A binder for this site on a type II toxin-antitoxin system HicB family antitoxin faces a chemically mixed surface. Its beta strands carry acidic and basic side chains alongside aromatic and aliphatic ones, so covering the greasy parts also means finding partners for polar groups that would otherwise be surrounded by water.

Target sequence: MKKYKIYFRINEYLMINNYEEIKGDLDSRVIAGKDEDDAISKLRKSLERYMKGTETRTYDLEIGSVEER

Starting minibinder, 89 residues: MTLREVLQRIREELPDAMIVSVINDKERRMIILIIRRKPPEPSSEAGRRLARGEPVVLDLEDRLVTIVPDPDDPYLYIAYIVRKEVLNQ

This is the structural model for those sequences.
């Protein structure tokens, strides 16, 4: 197992009538994994509870840089 | 097109880059993205154009996306997303 610092953002897409907006901030987390893909998969699973959409809000996870620690 | 789909098209053009900031400009009816690329080198034609100081335009179904290099930071791009209906006014 290796440790990876993963930079990411959770994009929140708001759509109400004709108004649209994107929210979210750059964030990071250290995750242990066999490789980068394993660590990213674990991160994605840990974030699922924050990404539950509604009729007017949808989410996706954007992965940026990954650093081995 | 949804904004999510627009962002996906931008990611396809700039696969080595990440959005670091978003500005929702209601007055100008545009969304502005601050995008940071990875340091070693761009891996796409759009990224190479931006590295040369040249703009990239994505002419999408109902949006026009214009991406320009930041004049002060070679690792930053600024993307302007505008609905085409706004441009016809």
């Amino acid at each position: 197992m290796k440790k990876y610092k993963i930079y990411f953002r959770i994009n929140e897409y708001l759509m109400i009538n004709n108004y649209e907006e994107i929210k979210g901030d750059l964030d990071s987390r250290v995750i242990a994994g066999k490789d980068e893909d394993d660590a990213i998969s674990k991160l994605r699973k840990s974030l699922e509870r924050y990404m539950k959409g509604t009729e007017t809000r949808t989410y996706d996870l954007e992965i940026g840089s990954v650093e081995e620690r | 097109m949804t904004l999510r789909e627009v962002l996906q098209r931008i990611r396809e053009e700039l696969p080595d880059a990440m959005i670091v900031s978003v500005i929702n400009d209601k007055e100008r009816r545009m969304i502005i993205l601050i995008i940071r690329r990875k340091p070693p080198e761009p891996s796409s034609e759009a990224g190479r154009r931006l590295a040369r100081g040249e703009p990239v335009v994505l002419d999408l179904e109902d949006r026009l996306v214009t991406i320009v290099p930041d004049p002060d930071d070679p690792y930053l791009y600024i993307a302007y997303i505008v609905r085409k209906e706004v441009l016809n006014q």

All structures and binding changes here are computed predictions, and none has been measured. Each mutant is made from the best binder so far, called the reference, and compared with it.

## Positions 24, 26 and 83

Introduced into the starting binder, Asn24 to Ile, Lys26 to Trp and Arg83 to Ser produce a large loss in predicted binding. In the reference, Asn24 hydrogen-bonds to the backbone of target Ile22, Lys26 rests on target Tyr19, and Arg83 forms a salt bridge with target Glu20. Isoleucine cannot make that hydrogen bond, nor serine that bridge, which may explain why no reliable complex emerges.

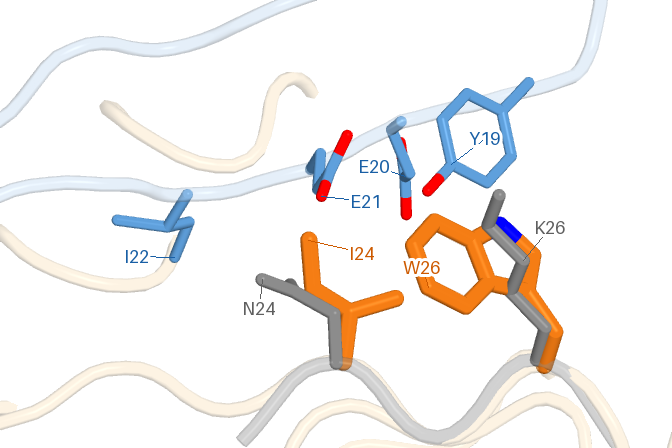
Lys26 to Trp and Asn24 to Ile are overlaid on the reference pose, with old side chains gray, new ones orange, and target Tyr19 through Ile22 blue. Dashes in these pictures mark polar contacts in a single prediction; the text counts only contacts that most of the models share.

## Positions 11, 18 and 21

In this binder, Arg11 to Tyr, Met18 to Asn and Ser21 to Gln sharply reduce predicted binding. The mutant gives up the charge that pairs with target Asp60 and Glu62, and puts a polar amide where methionine touched target Phe8 and Leu26. Either could hurt, but its placement is too uncertain to tell.

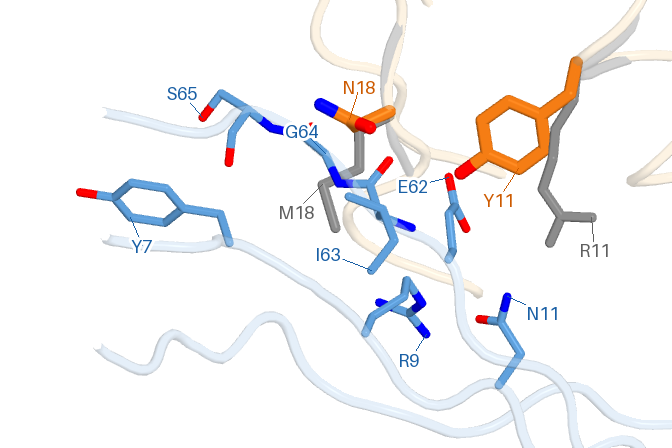
Met18 to Asn and Arg11 to Tyr are overlaid on the reference pose near target Arg9, Glu62 and Gly64.

## Positions 3, 4, 19 and 31

With Leu3 to Tyr, Arg4 to Tyr, Ile19 to Lys and Ile31 to Lys introduced, modelled affinity falls steeply. No dependable pose remains. Binder Leu3 and Ile31 normally lie against target Ile22, where extra bulk or charge may fit poorly, and binder Lys19 could repel target Arg9.

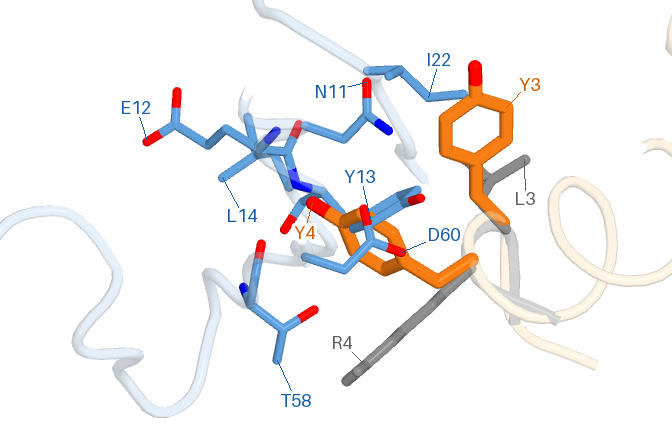
Leu3 to Tyr and Arg4 to Tyr are overlaid on the reference pose near target Tyr13, Ile22 and Asp60.

## Positions 3, 19, 31 and 63

Under Leu3 to His, Ile19 to Val, Ile31 to Val and Arg63 to Gln, predicted binding is impaired. Position 3 loses its packing against target Tyr13, the shorter valines reach less of the target, and glutamine only grazes target Glu20 where arginine formed a salt bridge. A new bridge from binder Lys26 to target Glu21 apparently cannot compensate.

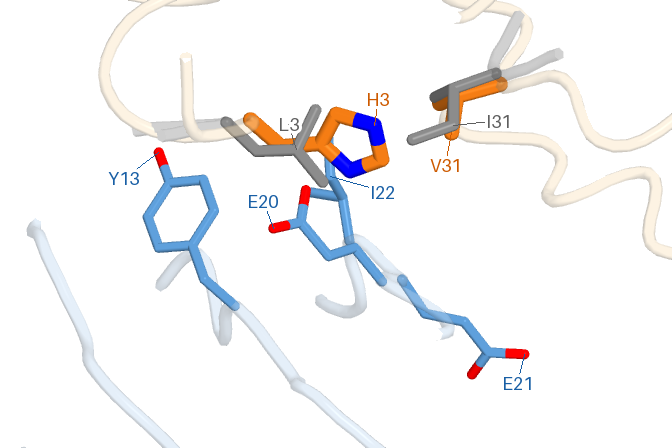
Leu3 to His and Ile31 to Val appear with target Tyr13, Glu20 and Ile22.

## Position 11

Arg11 to Val yields a binder expected to grip the target far less firmly than the reference. Arginine hydrogen-bonds to target Tyr13 and bridges target Asp60 and Glu62. Valine has neither the reach nor the charge, and this substitution alone leaves no credible pose, suggesting that the arginine is an anchor.

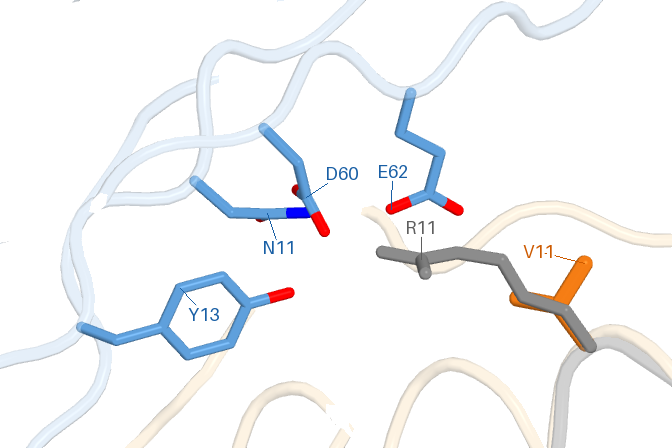
Arg11 to Val is overlaid on the reference pose near target Tyr13, Asp60 and Glu62.

## Positions 3, 20 and 63

For Leu3 to Arg, Val20 to Tyr and Arg63 to Gly, computed affinity is severely compromised. The new contacts are unresolved. Plausible costs include replacing the leucine that sits against target Tyr13 and Ile22, and deleting the side chain that bridges to target Glu20.

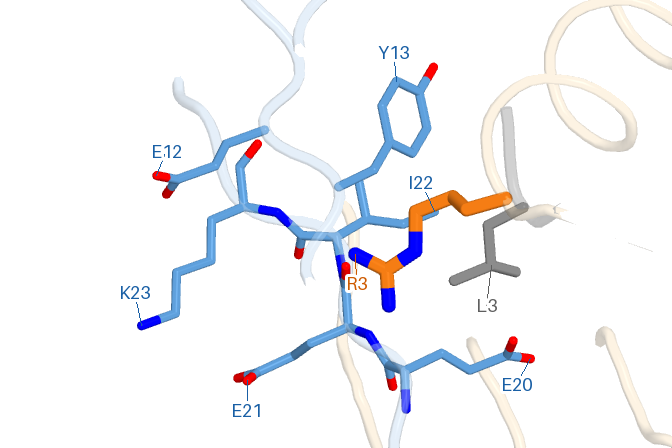
Leu3 to Arg is overlaid on the reference pose near target Tyr13, Glu20 and Ile22.

## Positions 11, 18 and 22

Introduced into the reference, Arg11 to Lys, Met18 to Leu and Val22 to Ala produce a large predicted loss in binding. Though conservative, they leave no trustworthy complex. Lysine may not span target Asp60 and Glu62 as arginine's forked tip does, and alanine offers less surface to target Ile22.

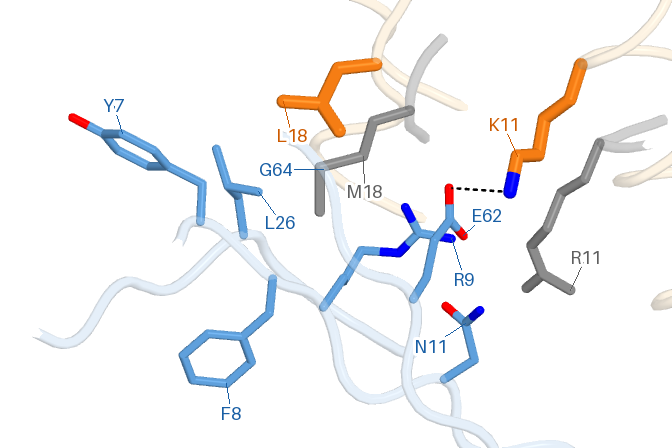
Met18 to Leu and Arg11 to Lys appear with target Phe8, Arg9, Leu26 and Glu62.

## Positions 3, 26 and 83

Here, Leu3 to Ile, Lys26 to Glu and Arg83 to Pro reduce modelled binding. Isoleucine keeps most of leucine's packing, and glutamate still leans on target Tyr19. Proline is a likelier culprit, since it removes a salt bridge to target Glu20 and generally suits strands poorly, but its effect is not isolated.

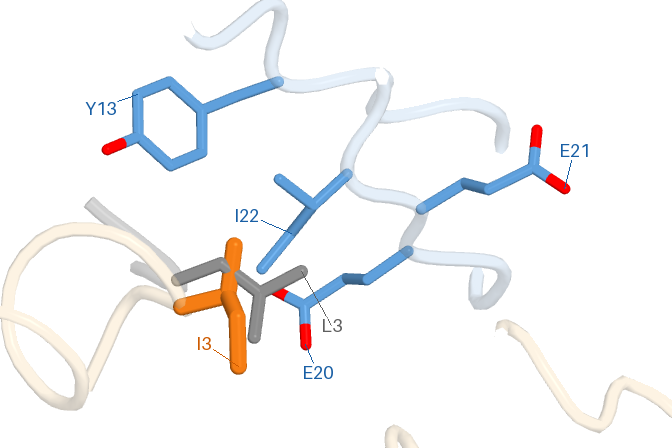
Leu3 to Ile appears with target Tyr13, Glu20, Glu21 and Ile22.

## Position 18

With Met18 to Phe introduced, predicted affinity rises, and this mutant becomes the reference. Methionine touched target Phe8, Arg9, Leu26, Glu62 and Gly64, whereas the ring settles on target Gly64 and Ser65. Binder Lys38 also gains a hydrogen bond to that glycine's backbone. A flat ring may suit the stretch of strand that glycine leaves exposed.

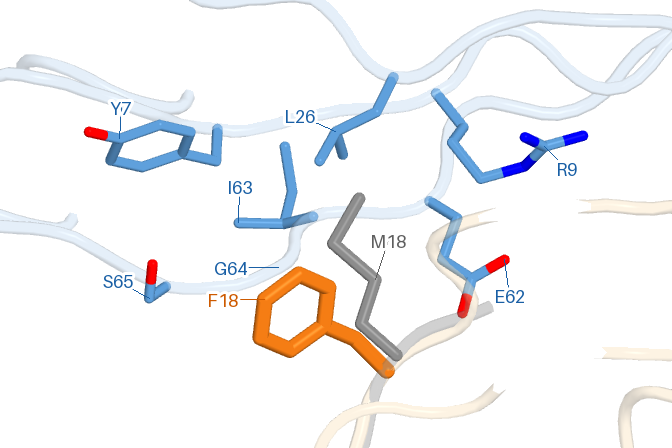
Met18 to Phe appears with target Arg9, Leu26, Gly64 and Ser65.

## Position 21

Predicted binding under Ser21 to Asp is roughly preserved, and the reference stays. Both side chains only brush target Arg9, so the added negative charge gains no salt bridge.

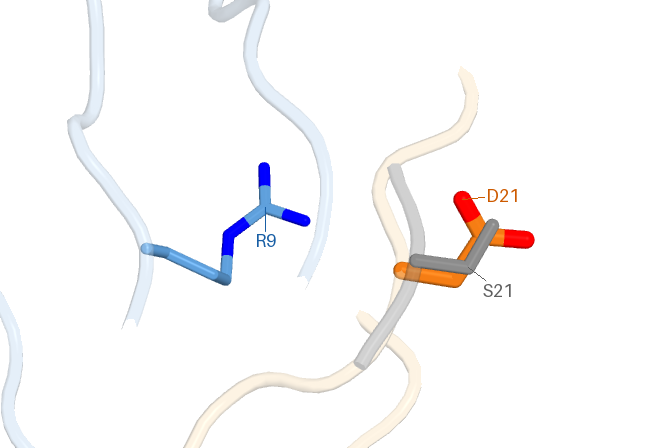
Ser21 to Asp appears with target Arg9.

## Positions 7, 22 and 39

Leu7 to Arg, Val22 to Phe and Pro39 to Gly yield a binder expected to hold on about as firmly as the reference, which is retained. The arginine bridges to target Glu62, and the phenylalanine extends packing from target Ile22 to Arg9, Lys23 and Gly24. Losses elsewhere, including binder Arg4's bridge to target Asp60, may cancel these gains. Position 39 makes no lasting contact either way.

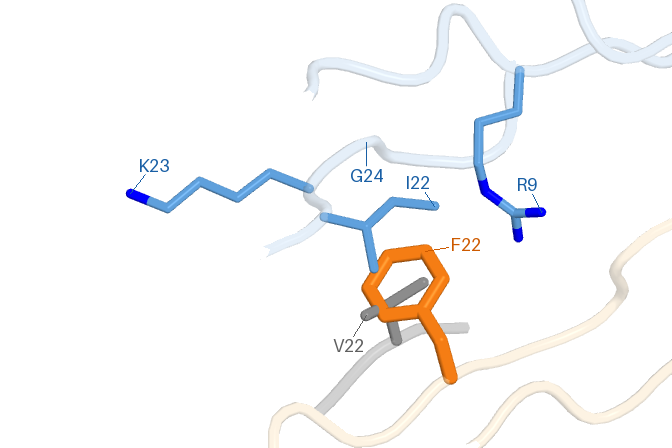
Val22 to Phe appears with target Arg9, Ile22, Lys23 and Gly24.

## Positions 1, 3, 63 and 83

For Met1 to Ser, Leu3 to Phe, Arg63 to Tyr and Arg83 to Glu, predicted affinity is badly compromised. The mutant cannot be placed reliably. The arginines that paired with target Glu20 are gone, and the incoming glutamate may repel it.

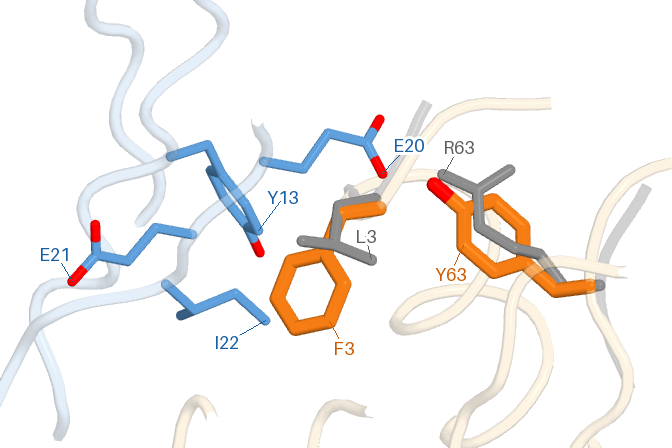
Leu3 to Phe and Arg63 to Tyr are overlaid on the reference pose near target Tyr13 and Glu20.

## Positions 3, 4 and 18

Introduced together, Leu3 to Met, Arg4 to Lys and Phe18 to Leu produce a large loss in computed binding. Charge and hydrophobic character are preserved, so shape may matter against target Tyr13 and Gly64, although there is no settled pose to confirm this.

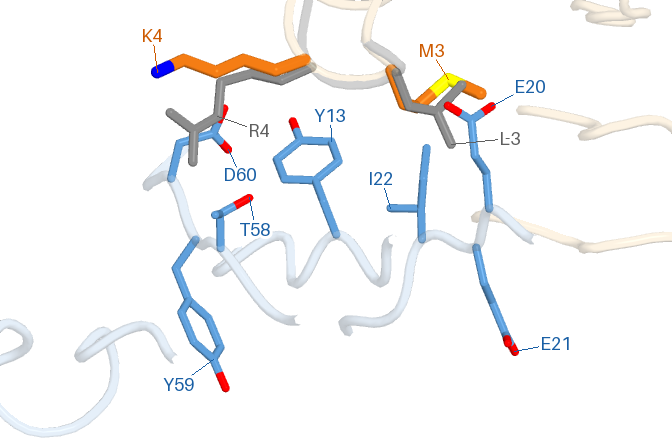
Leu3 to Met and Arg4 to Lys are overlaid on the reference pose near target Tyr13, Glu20 and Asp60.

## Positions 7, 21, 22 and 63

In this binder, Leu7 to Arg, Ser21 to Asp, Val22 to Phe and Arg63 to His boost predicted binding, and all four are carried forward. Binder Arg7 keeps leucine's contact with target Tyr13 and adds a bridge to target Glu62, while Phe22 spreads across target Arg9 and Ile22 through Gly24. Histidine trades the salt bridge with target Glu20 for a hydrogen bond and packing. Binder Ile19 and Val20 gain backbone hydrogen bonds to target Arg9, which the aspartate only skims.

The substitutions at 7, 21 and 22 all appeared in neutral mutants. The difference could lie in their combination, the histidine, or keeping binder Pro39.

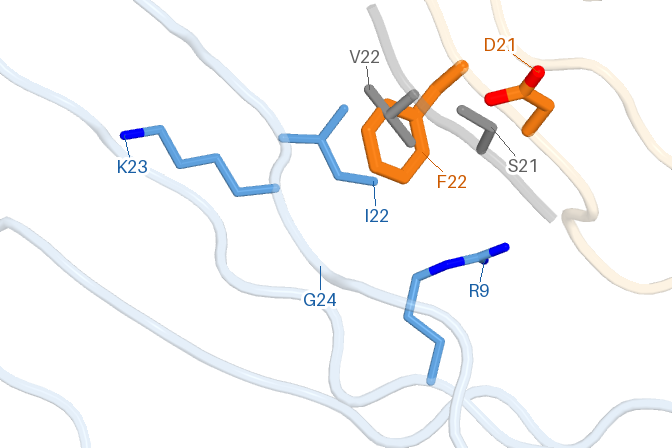
Val22 to Phe and Ser21 to Asp appear with target Arg9, Ile22, Lys23 and Gly24.

## Positions 22, 26, 31 and 63

With Phe22 to Leu, Lys26 to Glu, Ile31 to Tyr and His63 to Tyr introduced, modelled affinity plunges. No clear binding mode survives. Leucine probably covers less target surface than the ring, and the tyrosines may crowd target Glu20, which both their predecessors touched.

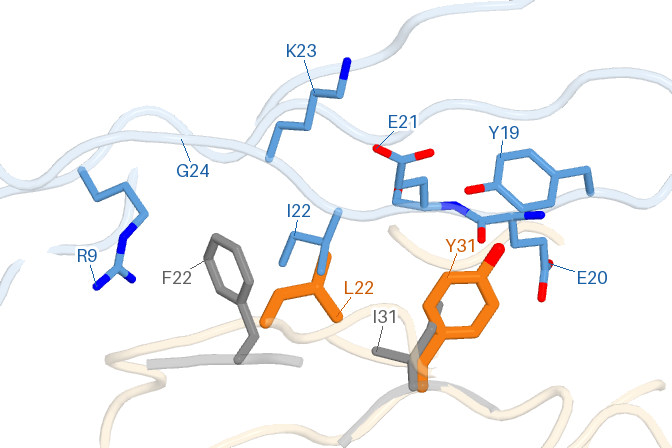
Phe22 to Leu and Ile31 to Tyr are overlaid on the reference pose near target Arg9, Glu20 and Ile22.

## Positions 30, 38 and 71

Under Met30 to Leu, Lys38 to Arg and Pro71 to Glu, predicted binding is improved, giving a new reference. Lysine had only glancing contact with target Ile63 and Gly64 in the previous one, whereas arginine hydrogen-bonds to their backbone. That is a plausible source of the gain, though positions 30 and 71, which make no persistent target contact, could contribute indirectly.

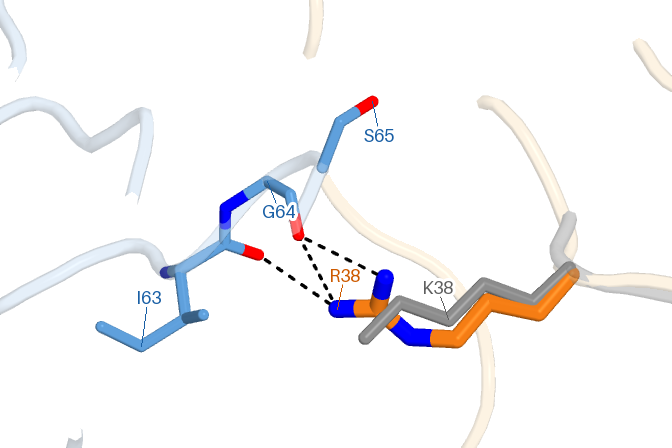
Lys38 to Arg appears with target Ile63, Gly64 and Ser65.

## Position 4

Arg4 to Leu yields a binder expected to grip far less firmly. In the reference, this arginine no longer bridges to target Asp60, but it lies against target Tyr13 and hydrogen-bonds to the backbone of target Tyr59. Leucine's side chain cannot donate that bond, perhaps explaining why the mutant finds no convincing pose.

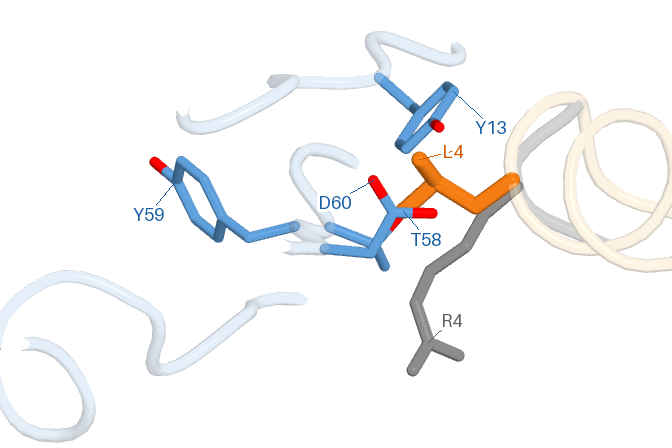
Arg4 to Leu is overlaid on the reference pose near target Tyr13, Tyr59 and Asp60.

## Positions 18, 19 and 24

For Phe18 to Leu, Ile19 to Leu and Asn24 to Leu, computed affinity is heavily compromised. The mutant loses the ring over target Gly64, a strand-favoring residue beside target Glu62, and the amide that bonds to the backbone of target Ile22. With its geometry uncertain, any of these could be responsible.

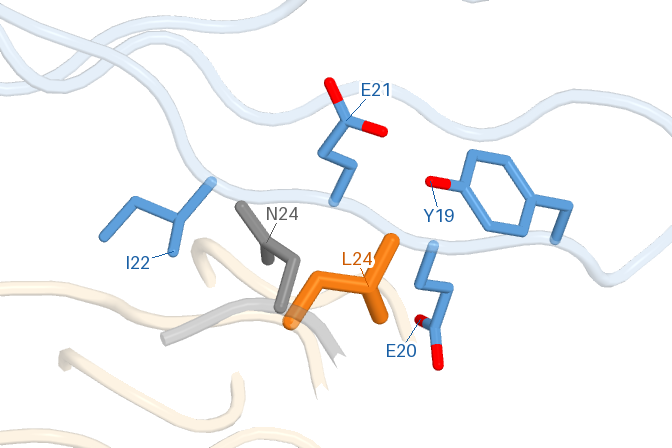
Asn24 to Leu is overlaid on the reference pose near target Glu21 and Ile22.

## Positions 20, 22 and 24

Introduced into the reference, Val20 to Phe, Phe22 to Val and Asn24 to Pro produce a large predicted loss in binding. No pose is well supported. Earlier references tolerated valine at 22, so suspicion also falls on added bulk near target Arg9 and on proline, which may distort the strand and cannot replace asparagine's bond to target Ile22.

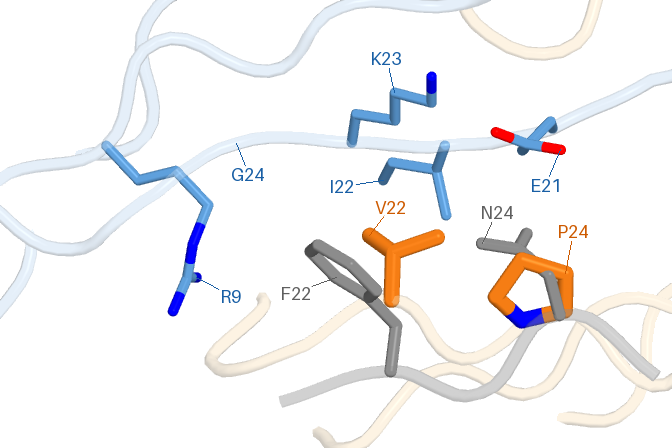
Phe22 to Val and Asn24 to Pro are overlaid on the reference pose near target Arg9, Glu21 and Ile22.

## What the predictions favor

The best design is predicted to bind far better than the start. It carries Leu7 to Arg, Met18 to Phe, Ser21 to Asp, Val22 to Phe, Met30 to Leu, Lys38 to Arg, Arg63 to His and Pro71 to Glu.

Final sequence: MTLREVRQRIREELPDAFIVDFINDKERRLIILIIRRRPPEPSSEAGRRLARGEPVVLDLEDHLVTIVPDEDDPYLYIAYIVRKEVLNQ

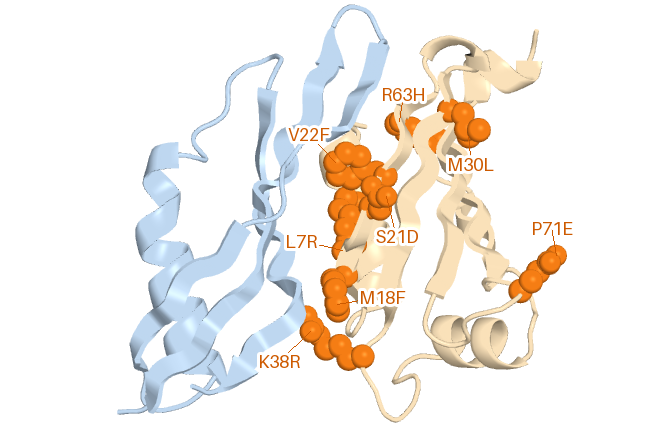
The final complex shows the target in pale blue and the binder in pale orange, with side chains that differ from the start as orange spheres.

On the binder's first helix, the predictions favor arginines facing target Tyr13 and the acidic strand bearing Asp60 and Glu62. Single substitutions support this at positions 4 and 11, while the evidence at 7 comes only from combinations.

Along the binder's first strand, they favor phenylalanine at 18 and, less certainly, at 22, each lying over a target glycine. Between the rings, positions 19 and 20 supply backbone hydrogen bonds. Binder Asn24 and Arg38 add side-chain donors for the target's backbone.

Around target Glu20, the favored arrangement is aliphatic packing from binder Leu3 and Ile31, with polar partners in His63 and Arg83. Mutants that strip away those partners, put proline into contacting strands, or swap Arg4 or Arg11 for an aliphatic residue all fare worse in the predictions, though only the arginine swaps are tested alone.